A binder to this site on Shufflon protein B, from Enterobacteriaceae, had a mixed surface to satisfy: strands and loops on which aromatic rings lay close to charges of both signs. Covering such rings is generally favorable, but taking water away from a charge is costly unless a polar partner replaces it.

Target sequence: MATAQATGWRFPGATATCPTGKRVTGGGGICTSRTGYIWLTRSFPSANNSWSAACDTTEDQNGSITVYAICQ

Starting nanobody: QVQLQESGGGLVQPGSSLRLSCAASGFTFSDYYMHWVRQAPGKGPEWVSIINDEGDVINYATSVKGRFSISRDNPSKTLYLQMNSLRPEDSAVYYCARTDPFASFNKDEILFKYRGQGTQVTVSS

A model of the two together, with the target as the first chain:
Amino acid sequence: MATAQATGWRFPGATATCPTGKRVTGGGGICTSRTGYIWLTRSFPSANNSWSAACDTTEDQNGSITVYAICQ
Amino acid sequence: QVQLQESGGGLVQPGSSLRLSCAASGFTFSDYYMHWVRQAPGKGPEWVSIINDEGDVINYATSVKGRFSISRDNPSKTLYLQMNSLRPEDSAVYYCARTDPFASFNKDEILFKYRGQGTQVTVSS
Repeated sequence: MATAQATGWRFPGATATCPTGKRVTGGGGICTSRTGYIWLTRSFPSANNSWSAACDTTEDQNGSITVYAICQ
Repeated sequence: QVQLQESGGGLVQPGSSLRLSCAASGFTFSDYYMHWVRQAPGKGPEWVSIINDEGDVINYATSVKGRFSISRDNPSKTLYLQMNSLRPEDSAVYYCARTDPFASFNKDEILFKYRGQGTQVTVSS
């Protein structure tokens, strides 16, 4: 399993990439904020070896995302 | 090199409409989220709106919701802001800005980084 993390204002996003020679078979993301008021807005296989995801806090605050790619 | 050029500003009366444009070059426009930011004289910059890379996720500052509409045309590498029902408090220099959807950034980077020279909008009676 590969992971990636980002912190950003309102719209954090990241891409998790599988190790060389492996393919992505699934994925997901966890969005967090200080208020808990945050949505996962995108989650998808962005390449045959990568999963990308993004959040929106909908407010003037920072949020964080952790993206997971399930690799074969 | 990254270039953004805003245009379409002007002097209008309250209640009028304007459409701003932002011409982009030097990067793959369709890969980036785009924002509008404005700055009134003597004030700090204010974030106005975002549109994602595909144009299907859009958000606005509370002060402009229902009056402003953001859009983009990826083939022509152009971002737009339709401003309706303009008020004197909308008077500002308007800037477009970009963010990488899959990188970390803070609010100051959006408000100050990778923006053009701006276009002046003045709403007065």

All structures and binding changes were computed, not measured at the bench. Numbering runs sequentially along each chain.

In the starting model, the nanobody's H35, W47, I50, F105, K107 and I110 gathered around target W9 and F11, while its D53 and E54 paired with target R42. Each mutant was built on and compared with the baseline, the best design up to that point.

## Mutant 1: K107Y

K107Y, in CDR3, reduced predicted target engagement. The lysine had lain against target W9 and formed a salt bridge with target D60. Tyrosine could not supply that charge, and the mutant had no reliable modelled position.

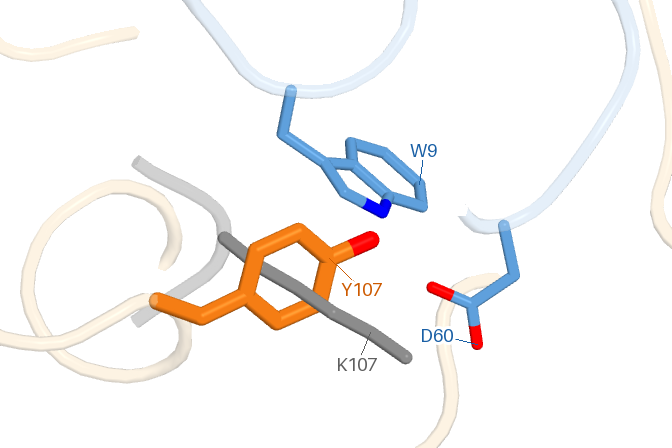
K107Y overlaid on the baseline pose near target W9 and D60, with the old side chain gray, the new one orange and target residues blue. Only one of the repeated predictions is pictured each time, with dashes for its possible hydrogen bonds; the text goes by what most predictions agree on, which may be fewer bonds.

## Mutant 2: N106P

Between the baseline and N106P, the better predicted binder was the baseline. This CDR3 asparagine had only grazed target W9, yet the mutant could not be placed confidently. Proline may have restricted the loop's backbone.

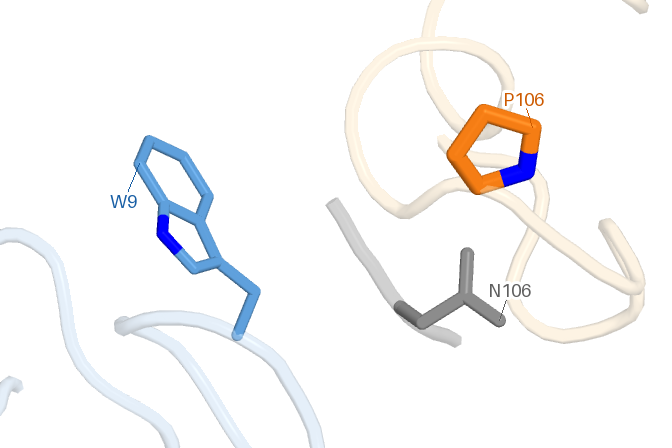
N106P overlaid on the baseline pose beside target W9.

## Mutant 3: A103T

Bearing A103T, the nanobody was predicted to bind about as strongly as before. A light touch between this CDR3 residue and target G13 became a backbone-to-backbone hydrogen bond, without evident benefit. Alanine stayed.

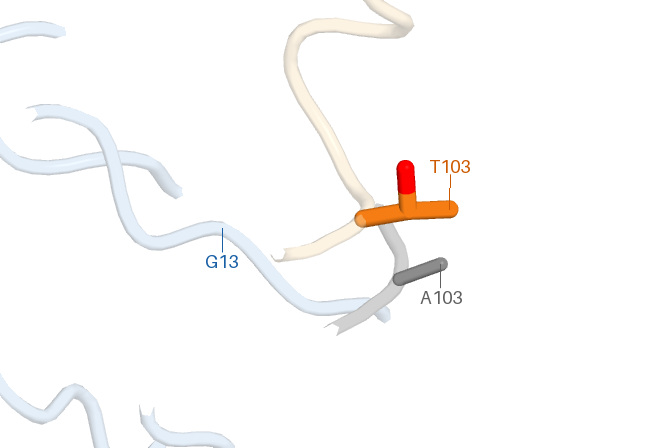
A103T beside target G13.

## Mutant 4: K107H

With K107H introduced, the computed verdict was impaired binding. No dependable pose replaced the lysine's contacts with target W9 and D60. Histidine, shorter and mostly neutral, was probably a poor partner for the aspartate.

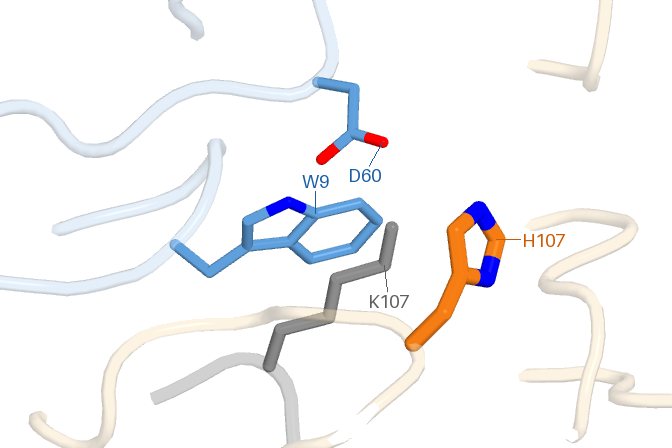
K107H overlaid on the baseline pose near target W9 and D60.

## Mutant 5: Y33W/F102S/K107Y

Following Y33W/F102S/K107Y, the modelled complex was less stable and its geometry uncertain. Y33 in CDR1 had only brushed target R42, whereas F102 in CDR3 had rested against target F44 and S52. Losing that ring may have hurt, but K107Y had already been unfavorable alone.

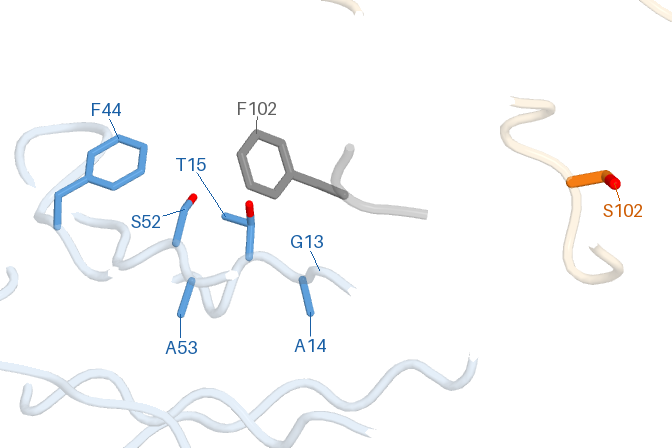
F102S overlaid on the baseline pose near target A14, F44, S52 and A53.

## Mutant 6: K107D

K107D lowered predicted engagement and left the pose unresolved. Aspartate would be expected to repel target D60 and cover little of W9. All three replacements were consistent with a need for a long, positive side chain, and the starting design remained the baseline.

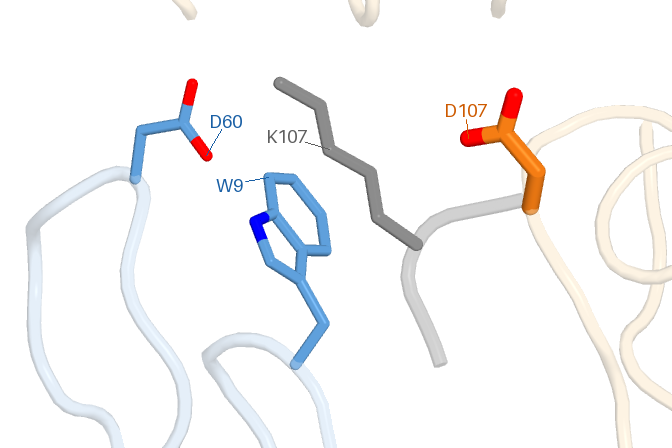
K107D overlaid on the baseline pose near target W9 and D60.

## Mutant 7: V57R

Of the baseline and V57R, the mutant was the better predicted binder. The CDR2 valine had made no persistent contact, but arginine reached target T41 and formed a salt bridge with D56, probably aided by both length and charge. Binder F102 also gained contact with target A53. V57R was carried forward.

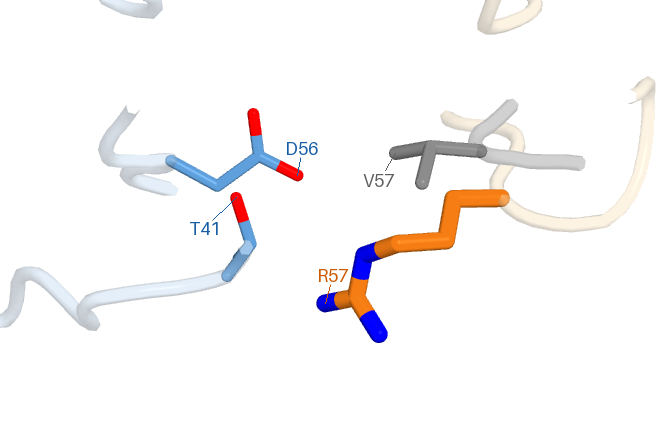
V57R with target T41 and D56.

## Mutant 8: S104G

Carrying S104G, the nanobody was expected to bind less strongly. The CDR3 serine had nestled against target P12 and hydrogen-bonded to the G13 backbone. Glycine merely skimmed target A6 and G13, and may have loosened the loop. Binder R57 also lost its packing against target T41.

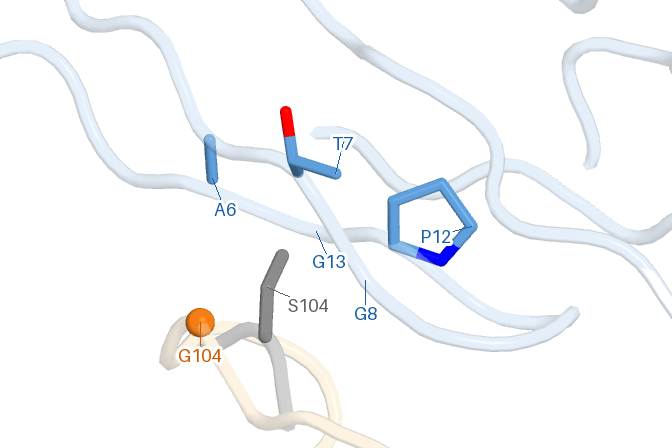
S104G near target A6, P12 and G13.

## Mutant 9: S104N

For S104N, the predicted verdict was weaker binding. Asparagine leaned on target T7 instead of P12 and G13, and framework W47 lost contact with target F11. The larger side chain perhaps did not fit the serine's space.

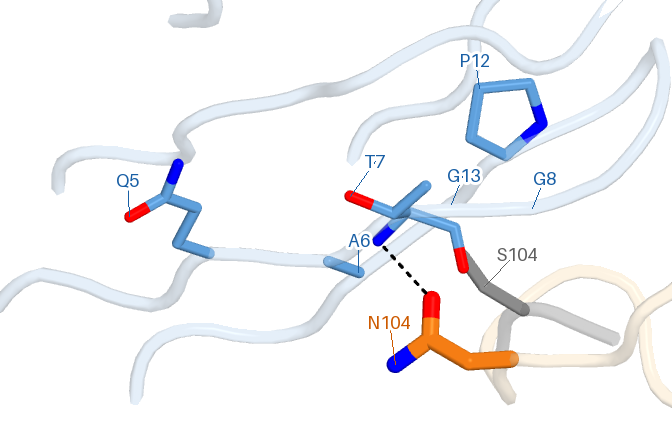
S104N near target T7, P12 and G13.

## Mutant 10: D53G

After D53G, in CDR2, the computed complex was less stable. Glycine gave up the salt bridge to target R42. Binder E54 picked up a bridge to that arginine, but binder R57 lost its own to target D56, and binder F102 lost contact with R42. The aspartate may therefore have helped organize nearby interactions.

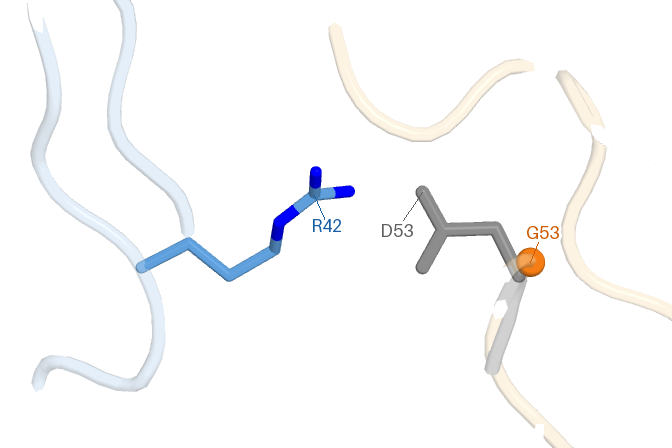
D53G beside target R42.

## Mutant 11: R57A/F105Y/K107Y

R57A/F105Y/K107Y sharply reduced predicted engagement, leaving no trustworthy pose. The charges that paired with target D56 and D60 were both removed, a plausible cause. F105 in CDR3 had bonded to target W9 through its backbone, and the effect of changing its ring could not be separated.

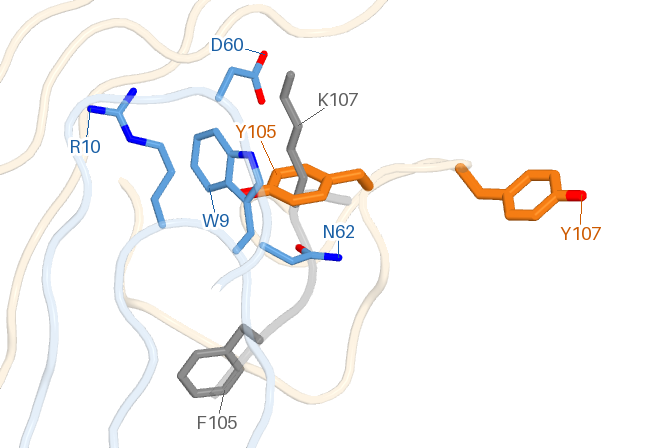
F105Y and K107Y overlaid on the baseline pose near target W9, R10 and D60.

## Mutant 12: S104K

Set against S104K, the baseline was by far the better predicted binder. The mutant could not be positioned reliably. A long, charged lysine was probably hard to accommodate where serine had met target P12 and G13.

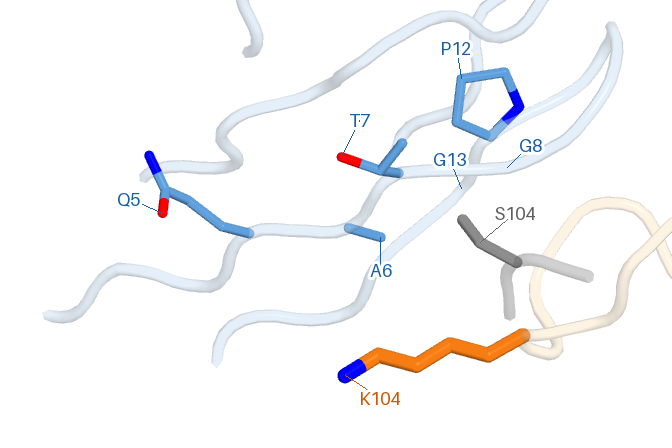
S104K near target G8, P12 and G13.

## Mutant 13: N59T/S104A/F105Y

Bearing N59T/S104A/F105Y, the nanobody was predicted to bind much more strongly. In CDR2, T59 kept a faint contact with target R10 and shed those with target T57 and T58. A104 still sat against target P12, without serine's hydrogen bond, and Y105 preserved the backbone bond to target W9. These contacts did not explain so large a gain, and no substitution could be credited alone. All three entered the baseline.

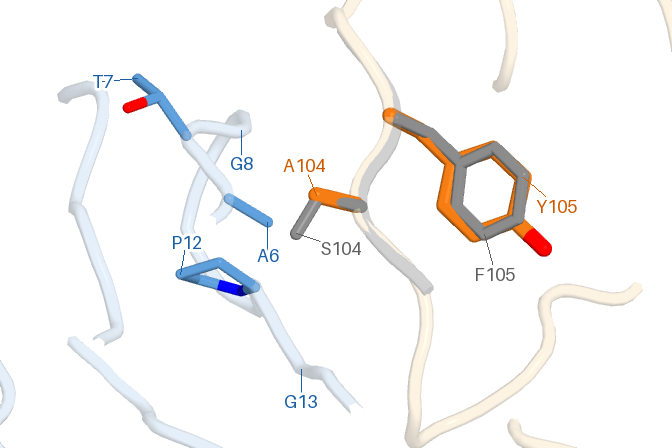
S104A and F105Y near target T7, G8, P12 and G13.

## Mutant 14: R57S

When R57S was introduced, predicted binding suffered. Serine retained neither the packing against target T41 nor the salt bridge with D56. Like the original valine, it apparently lacked the necessary reach and charge, so arginine stayed.

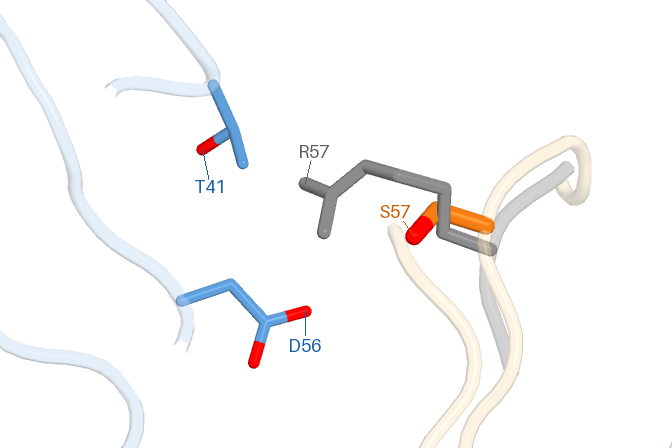
R57S with target T41 and D56.

## Mutant 15: N52Y

Following N52Y, the modelled complex was more stable. The CDR2 asparagine had found no lasting partner, whereas tyrosine lay against target T41 and R42 and hydrogen-bonded to T41 and D56. A broad ring with a polar tip seemed well suited to this patch. Binder F102 also gained contact with target A14, and N52Y was kept.

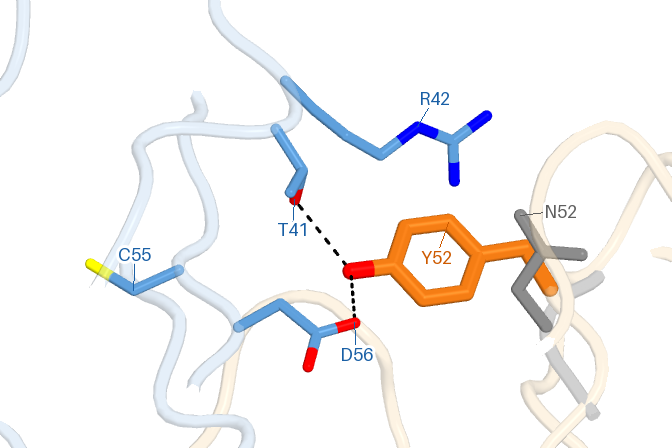
N52Y with target T41, R42 and D56.

## Mutant 16: D53Q/A104L/K107Y

D53Q/A104L/K107Y greatly reduced computed engagement, and no credible pose emerged. It removed the charges facing target R42 and D60 and added bulk beside target P12. Any of these changes could have contributed.

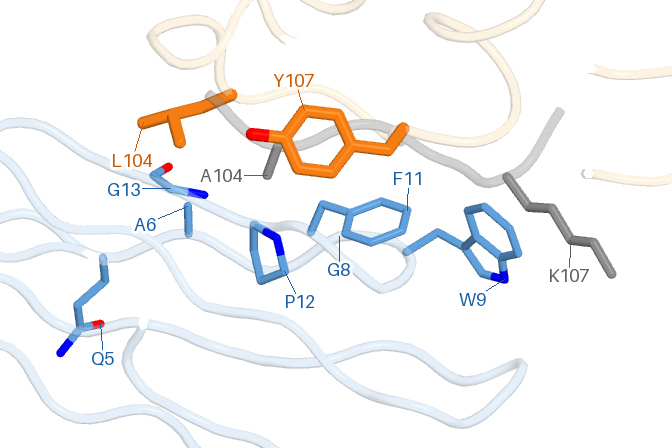
A104L and K107Y overlaid on the baseline pose near target W9, F11, P12 and G13.

## What the predictions favored

The best design was mutant 15, which carried N52Y/V57R/N59T/S104A/F105Y relative to the start. It had a confidently modelled interface and far better predicted binding than the starting nanobody.

Final sequence: QVQLQESGGGLVQPGSSLRLSCAASGFTFSDYYMHWVRQAPGKGPEWVSIIYDEGDRITYATSVKGRFSISRDNPSKTLYLQMNSLRPEDSAVYYCARTDPFAAYNKDEILFKYRGQGTQVTVSS

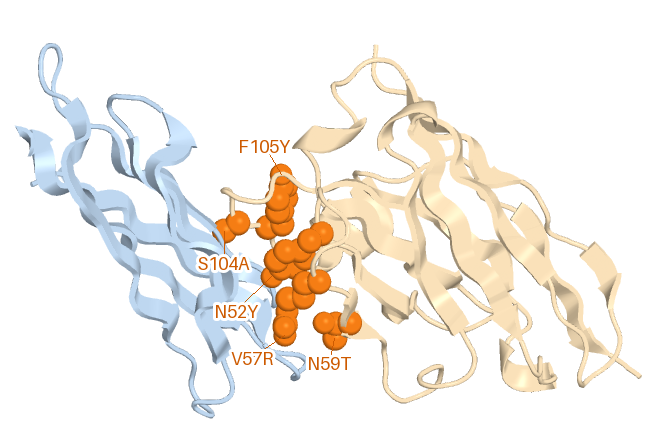
The final complex, with the target pale blue, the binder pale orange and side chains that differ from the start as orange spheres.

The predictions favored complementary charges: binder K107 for target D60, R57 for target D56 and D53 for target R42. Beside the latter pairs, they favored tyrosine at binder position 52, offering both packing and hydrogen bonds.

Binder H35, W47, I50 and I110 covered the target's W9 and F11 patch, and binder F102 set an aromatic ring against target F44 and its neighbors, although none of these was tested alone. Binder positions 103 and 105 attached through their backbones to target G13 and W9.

At binder position 104, beside target P12, the models preferred a small side chain, either serine or, alongside T59 and Y105, alanine. They disfavored glycine or larger residues there, proline at 106, and every tested loss of charge at 53, 57 or 107.